Interviewer: The target is YbgC, an acyl-CoA thioester hydrolase from Planctomycetota. The site spans strands, a helix face and nearby loops.

The target sequence is: MTKRKLQNSICETQIIPRYSETDQGGIVHNSVYSIYFEIGRTELLRENGMAYSFLEENNCRMVVAEIQVKFRKPAYYDQKLTLRTECTNVTKAKIEHTYTLFRDDTKVTVAEGKTIVACVDGEGKPVKIPDFLYPAD

The starting binder, a nanobody, is: QVQLVESGGGLVQAGGSLRLSCTASGREFDILRAAWFRQAPGKEREFLATVNVGYGYTYYMDSVKGRFTISRDKGKNTVYLQMDSLKPEDTAVYYCTATDPRNPDEVYWGQGTQVTVSS

The predicted pose of the binder on its target:
């Protein structure tokens, strides 16, 4: 039985776009931002000492129910960016994360985002969000 | 690909200290998440601590919190585990790991370094 809570609700991860993630002109393709957000959620778990296998051992698979992305400025190949991921709300049914992607040097925001995540069991049936995914008070 | 080499293990008396080092080859050290694990004879591998190399955020398991300190030196591509107040129960092979957040299923492991704490 785990009594853990989410100790760190904010995580920062460096993102350097790869050439394969860009279109003509070296601009990051719109669909790639969802991959960056997943990196942020995974790193947030790891910053709390949790791996995805730990979630599976606790009968929880995260599935994304909603993704929102707001594109503010282009991101470019090889640009040093910071992805700030924050767990902003947890209920019995869902976890909300927000994302800000910004340039390391200028702090100019490139994109913002939000995801809604639910937990399902091994049969795909919705389950209550485990206590260890709730932020500590 | 990342290669990891641990050093600094050895024999130490209870109450003593050791500092383990883990040197990574590669130009992308700053983007890695590094961690230390240990495995005592007959026991399962145990996660101890992790550091986000680029930003320095750390997390410790309760079993070592307050006694062990994970750190890194980005200029030397090296992650450290400072182990203080060592107990015979800390006797194990210690492993350094690294993960690229873009490929979280690929965990790189060092060969391990033996730490033996005598009573």
């Amino acid at each position: 039985m785990t009594k853990r809570k989410l100790q760190n609700s904010i995580c920062e991860t460096q993102i350097i776009p790869r050439y394969s993630e860009t279109d003509q002109g070296g601009i990051v393709h719109n669909s790639v931002y969802s991959i960056y957000f997943e990196i942020g959620r995974t790193e947030l778990l790891r910053e709390n000492g949790m791996a995805y296998s730990f979630l599976e051992e606790n009968n929880c698979r995260m599935v994304v129910a909603e993704i929102q992305v707001k594109f503010r400025k282009p991101a470019y190949y090889d640009q040093k960016l910071t992805l700030r991921t924050e767990c902003t709300n947890v209920t019995k049914a869902k976890i909300e994360h927000t994302y800000t992607l910004f340039r390391d040097d200028t702090k100019v925001t490139v994109a913002e985002g939000k995801t809604i995540v639910a937990c399902v069991d091994g049969e795909g049936k919705p389950v209550k969000i485990p206590d260890f995914l709730y932020p500590a008070d | 690909q990342v290669q990891l080499v641990e050093s600094g293990g050895g024999l130490v008396q209870a109450g003593g200290s050791l500092r383990l080092s883990c040197t990574a080859s590669g130009r992308e050290f700053d983007i890695l998440r590094a961690a230390w694990f240990r495995q005592a004879p007959g026991k399962e591998r145990e996660f101890l601590a992790t550091v986000n190399v680029g930003y320095g955020y750390t997390y410790y398991m309760d079993s070592v919190k307050g006694r062990f300190t994970i750190s890194r030196d980005k200029g030397k591509n090296t992650v450290y585990l400072q182990m203080d107040s060592l107990k015979p129960e800390d006797t194990a092979v210690y492993y350094c790991t690294a993960t690229d957040p873009r490929n979280p299923d690929e965990v790189y492991w060092g060969q391990g370094t033996q730490v033996t704490v005598s009573s």

Designer: All structures and outcomes here are a model's predictions, plausible but unverified by measurement. Numbering is sequential along each chain, not by antibody convention.

Interviewer: Does the candidate with alanine in place of the binder's Arg33 and arginine in place of its Asn52 improve binding?

Designer: No, a large predicted regression. In CDR1, Arg33 forms salt bridges with target Glu43 and Glu47, while Asn52 in CDR2 hydrogen-bonds to the target backbone at Glu12. The candidate has no reliable pose, and either mutation could be responsible.

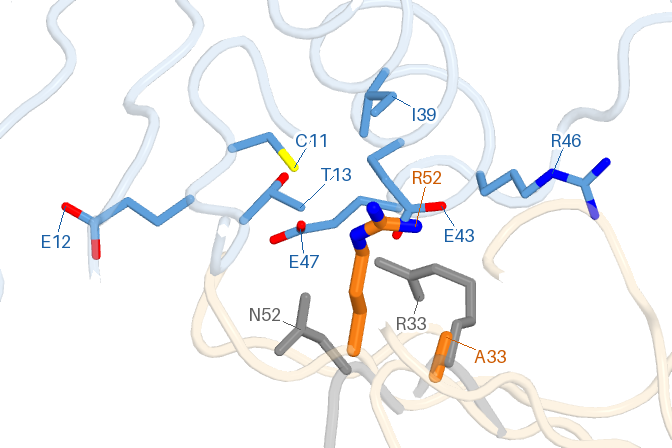
Alanine in place of Arg33 and arginine in place of Asn52 are overlaid on the earlier pose, old side chains gray, new ones orange, and target residues including Glu43 and Glu47 blue. Here and below, any dashes link polar atoms that lie close in one sampled model; the text goes by what most predictions agree on, which may be fewer bonds.

Interviewer: Is aspartate in place of Arg102 a gain or a loss?

Designer: A heavy predicted loss. This CDR3 arginine pairs with target Glu21 and hydrogen-bonds to the target's Ile16 backbone. Aspartate yields no dependable placement, perhaps because it is too short and repels that glutamate.

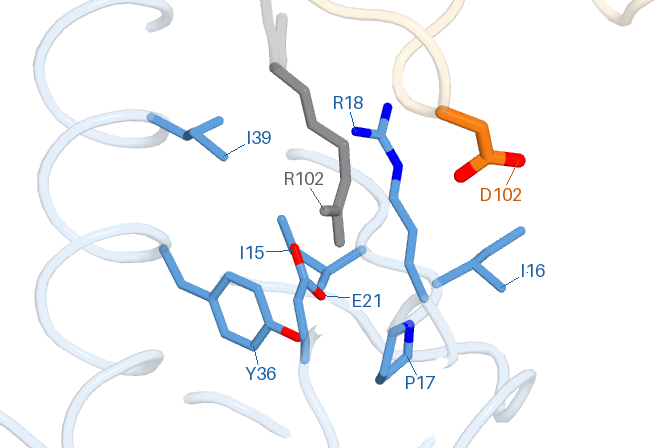
Aspartate in place of Arg102 is overlaid near target Ile16, Arg18 and Glu21.

Interviewer: Does that aspartate, together with serine in place of Tyr57, reduce binding?

Designer: Yes, sharply, in the prediction. Tyr57 rests against target Glu47, and shrinking it brings no rescue: the binder's position remains uncertain.

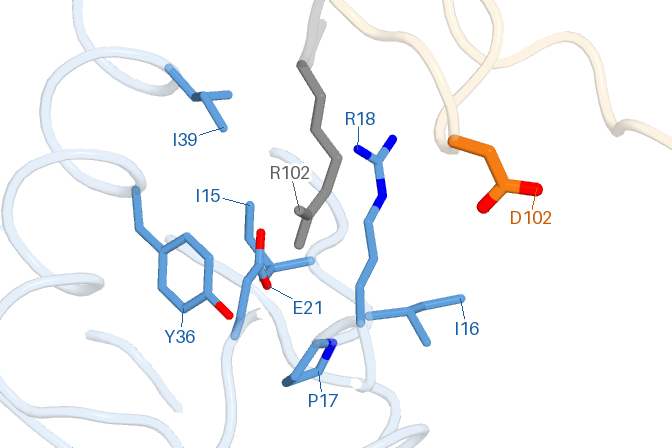
Aspartate in place of Arg102 is superimposed beside target Arg18, Glu21 and Ile39.

Interviewer: Does isoleucine in place of Pro101 hurt or help?

Designer: It is predicted to hurt badly. Pro101 lies against target Thr13 and Glu43, whereas isoleucine gives no convincing fit. Proline's ring may hold CDR3 in shape.

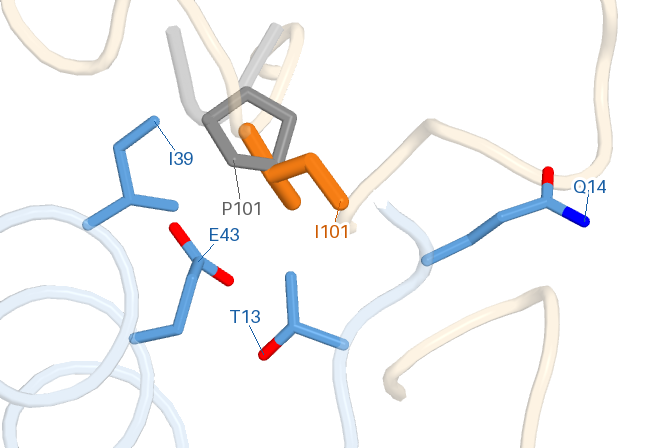
Isoleucine in place of Pro101 appears with target Thr13 and Glu43.

Interviewer: Does arginine in place of Pro101 make the binder less effective?

Designer: Yes, far less, as modelled. Despite target Glu43 nearby, the positive charge produces no trustworthy pose, suggesting that shape matters more here.

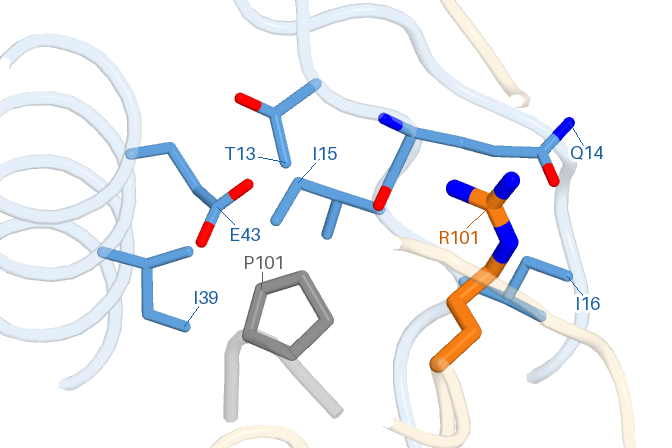
Arginine in place of Pro101 is overlaid near target Gln14 and Glu43.

Interviewer: Do phenylalanine in place of Tyr57 and asparagine in place of Arg102 favour binding or disfavour it?

Designer: They strongly disfavour predicted binding, leaving the pose unresolved. Phenylalanine keeps the ring that meets target Glu47, but asparagine cannot keep the salt bridge to target Glu21, making it the likelier cause.

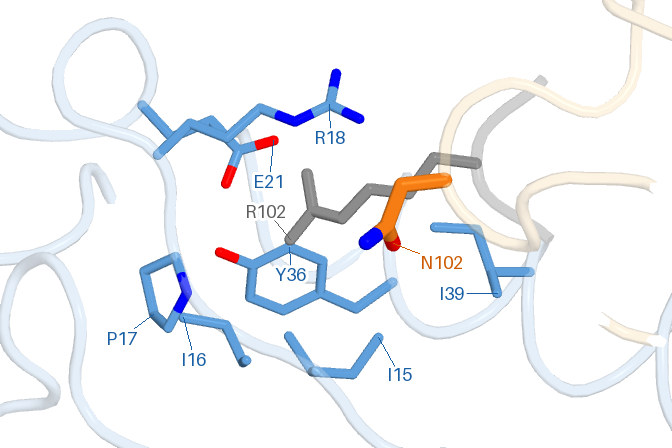
Asparagine in place of Arg102 is overlaid near target Ile16 and Glu21.

Interviewer: Are isoleucine in place of Tyr55 and lysine in place of Arg102 an improvement?

Designer: No, a major computed regression, without a reliable pose. Tyr55 lies along target Glu12 and Thr13 and hydrogen-bonds to target Thr82. Isoleucine lacks its hydroxyl, while lysine keeps arginine's charge with fewer hydrogen-bonding options. Their effects cannot be separated.

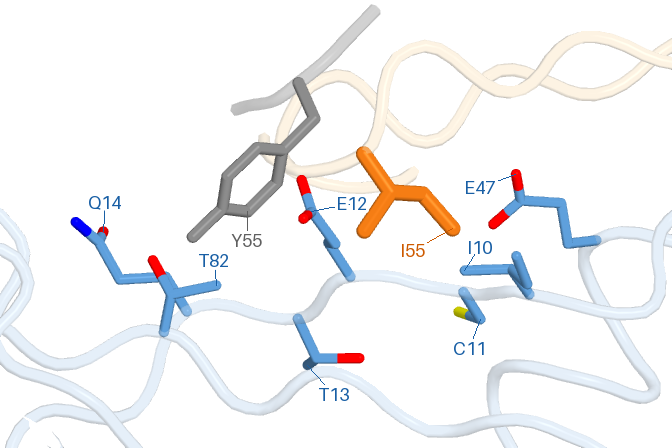
Isoleucine in place of Tyr55 is superimposed beside target Glu12, Thr13 and Thr82.

Interviewer: Are asparagine in place of Tyr57 and glutamine in place of Pro104 a gain or a loss?

Designer: A predicted gain. Asn57 still touches target Glu47 and adds a hydrogen bond, as suits an amide beside a carboxylate. Position 104 trades a backbone hydrogen bond to target Arg46 for contact with target Thr42. Either may be responsible, and both carry forward in the best design so far.

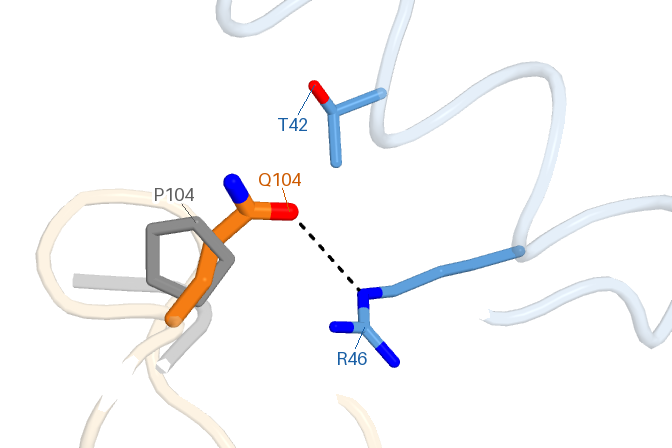
Glutamine in place of Pro104 appears with target Thr42 and Arg46.

Interviewer: Does glutamate in place of Arg33 reduce that design's binding?

Designer: Yes, predicted binding falls steeply, and no clear pose emerges. Attraction to target Glu43 and Glu47 presumably turns into repulsion.

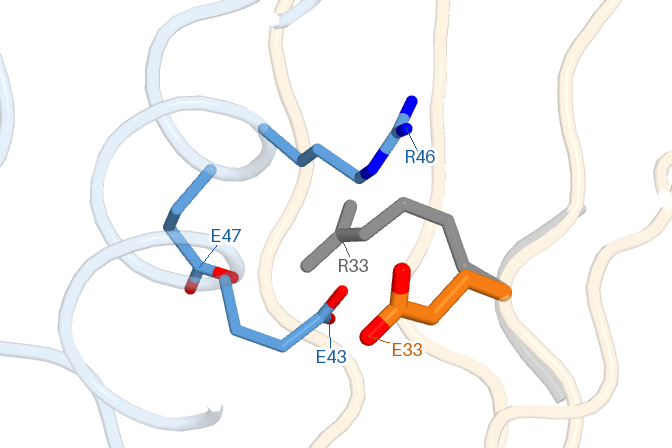
Glutamate in place of Arg33 is overlaid near target Glu43, Arg46 and Glu47.

Interviewer: Does tyrosine in place of Thr58 hurt or help?

Designer: It hurts, by prediction. Thr58 only grazes target Asn8, and tyrosine finds no lasting partner. The contacts do little to explain this loss.

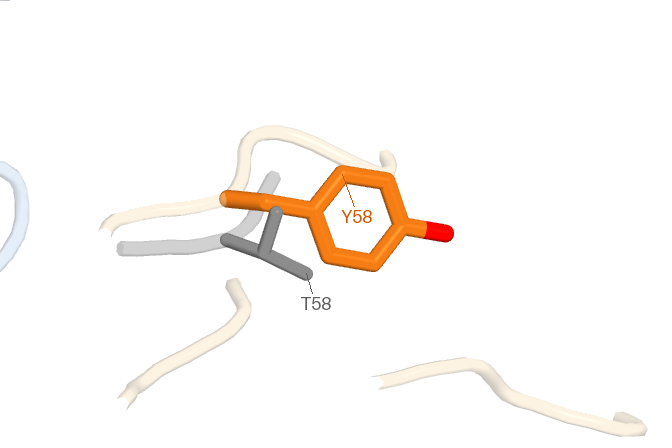
Tyrosine in place of Thr58 has no target residue close enough to draw.

Interviewer: Does serine in place of Tyr55 make the binder less effective?

Designer: No, about equally effective, as modelled. Serine gives up target Glu12, Thr13 and Thr82 and merely brushes target Glu47. The binder's Arg102 also loses contacts, including its salt bridge. Possibly in compensation, binder Ile31 meets target Gln14, and binder Asn52 hydrogen-bonds to target Glu47. Tyr55 stays.

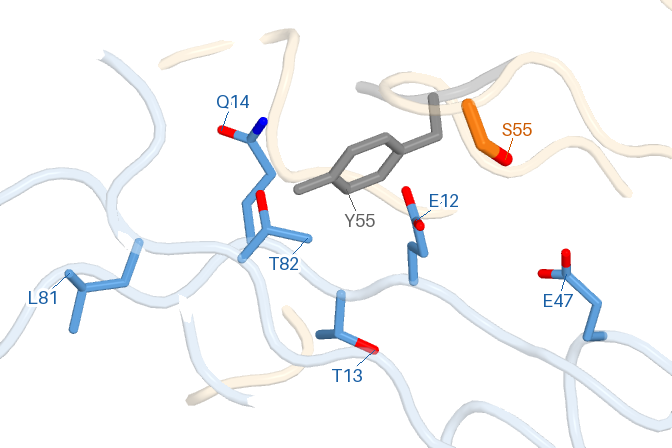
Serine in place of Tyr55 appears with target Glu12, Glu47 and Thr82.

Interviewer: Does alanine in place of Gly54 favour binding or disfavour it?

Designer: It favours predicted binding. Neither residue keeps contact with the target, but the pose shifts. Binder Asn52 gains a hydrogen bond to target Glu47, and binder Pro101 moves from target Glu43 to Gln14 and Ile16. Binder Arg102 loses its bond to the target's Ile16 backbone but escapes the like charge of target Arg18. Alanine may act indirectly by stiffening CDR2, and it joins the best design so far.

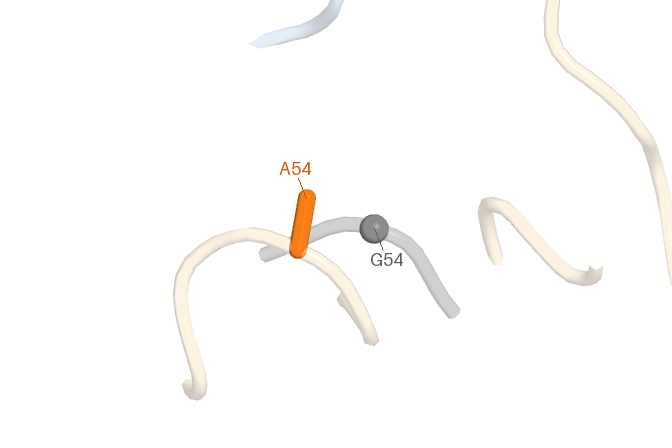
Alanine in place of Gly54 has no target residue within drawing distance.

Interviewer: Are tyrosine in place of Asn57 and tyrosine in place of Pro101 an improvement on that?

Designer: No, a large predicted regression, with no credible placement. The candidate removes both the amide bonded to target Glu47 and the compact ring against target Gln14 and Ile16. Either loss could matter.

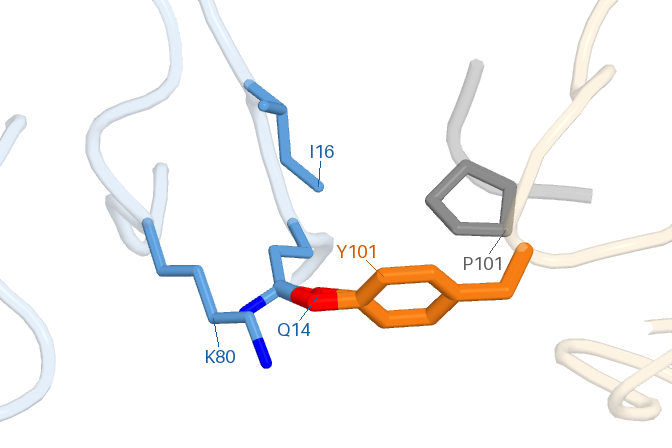
Tyrosine in place of Pro101 appears with target Gln14, Ile16 and Lys80.

Interviewer: Are glutamine in place of Arg33 and leucine in place of Gln104 a gain or a loss?

Designer: A severe predicted loss, leaving the pose uncertain. In the best design so far, Gln104 hydrogen-bonds to target Thr13 and the target's Gln14 backbone, which leucine's side chain cannot do. Neutral glutamine also cannot supply Arg33's salt bridges, so the blame may be shared.

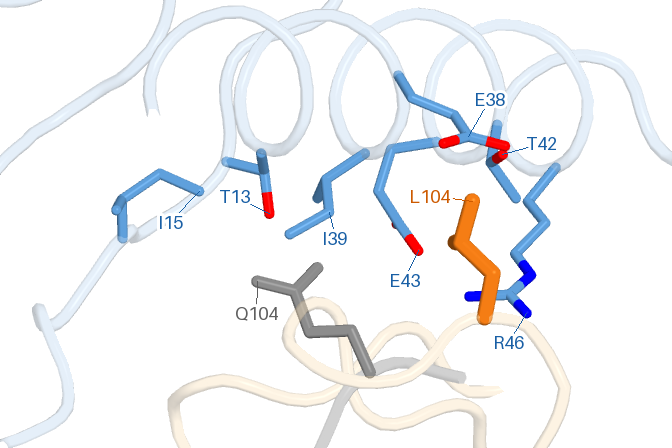
Leucine in place of Gln104 is overlaid near target Thr13, Ile39 and Arg46.

Interviewer: Do threonine in place of Tyr59 and aspartate in place of Thr99 reduce binding?

Designer: Yes, greatly, in the model, which finds no dependable fit. Tyr59 covers target Gln7, Asn48 and Gly49, probably more than threonine can span. Thr99 only skims target Arg46, and aspartate there might bring an unwelcome charge toward the acidic helix.

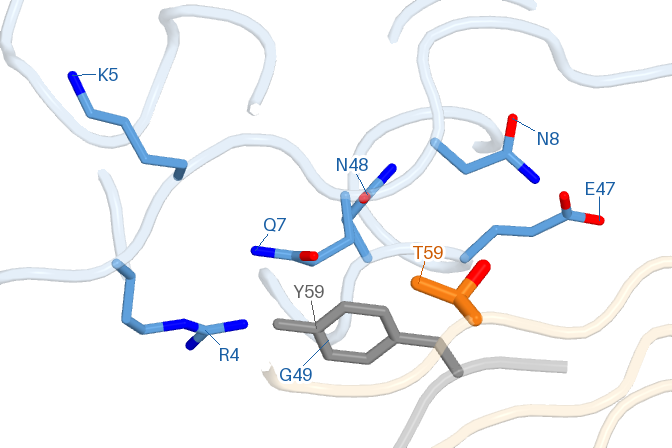
Threonine in place of Tyr59 appears with target Gln7, Asn48 and Gly49.

Interviewer: Do aspartate in place of Leu32 and glutamate in place of Asn103 hurt or help?

Designer: They are expected to hurt badly, and the binder's position becomes unclear. Leu32 only brushes target Thr13 and Gln14, as Asn103 does target Arg18, so lost contacts explain little. Leucine may support the binder's own loop.

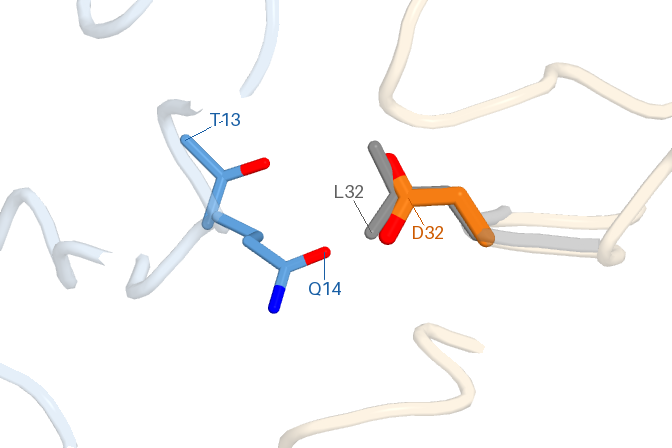
Aspartate in place of Leu32 is superimposed beside target Thr13 and Gln14.

Interviewer: Does tyrosine in place of Asn52 make the binder less effective?

Designer: Yes, far less, by prediction. Asn52 hydrogen-bonds to both the target's Glu12 backbone and its Glu47. Tyrosine gives no convincing pose, probably being too bulky for that gap.

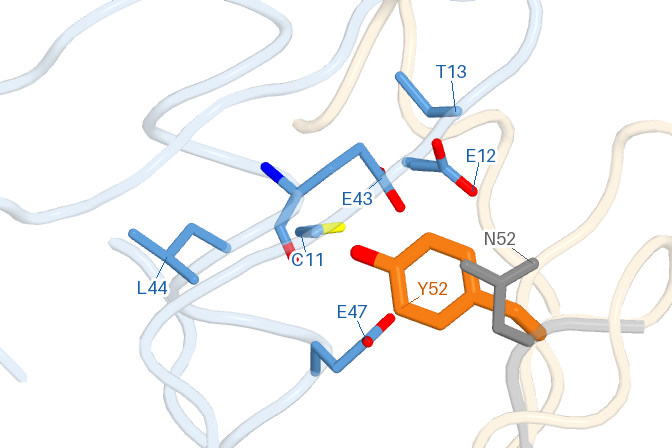
Tyrosine in place of Asn52 is overlaid near target Glu12 and Glu47.

Interviewer: Which design ranks highest overall?

Designer: The one with alanine in place of Gly54, asparagine in place of Tyr57 and glutamine in place of Pro104. Its predicted binding is far better than the starting design's, though confidence in the interface is moderate.

Its sequence is: QVQLVESGGGLVQAGGSLRLSCTASGREFDILRAAWFRQAPGKEREFLATVNVAYGNTYYMDSVKGRFTISRDKGKNTVYLQMDSLKPEDTAVYYCTATDPRNQDEVYWGQGTQVTVSS

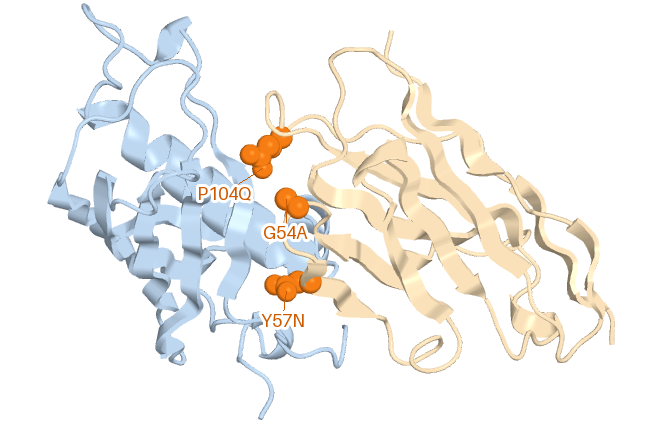
The whole complex shows the target in pale blue and the binder in pale orange, with mutated side chains as orange spheres.

Interviewer: What does this target want from a binder?

Designer: The predictions favour a positive charge and compact hydrogen-bond donors facing the target's helix glutamates: binder Arg33, Asn52 and Asn57. They also favour alanine over glycine at 54. In CDR3, they prefer rigid Pro101, long, basic Arg102, which now pairs with target Asp78, and polar Gln104. Binder Tyr59 supplies a broad aromatic surface, although the evidence for 57, 59 and 104 comes only from paired mutations. Position 55 tolerates serine.

They argue against acidic side chains at binder positions 33 and 102, bulk at 52, tyrosine at 58 and larger residues in place of Pro101.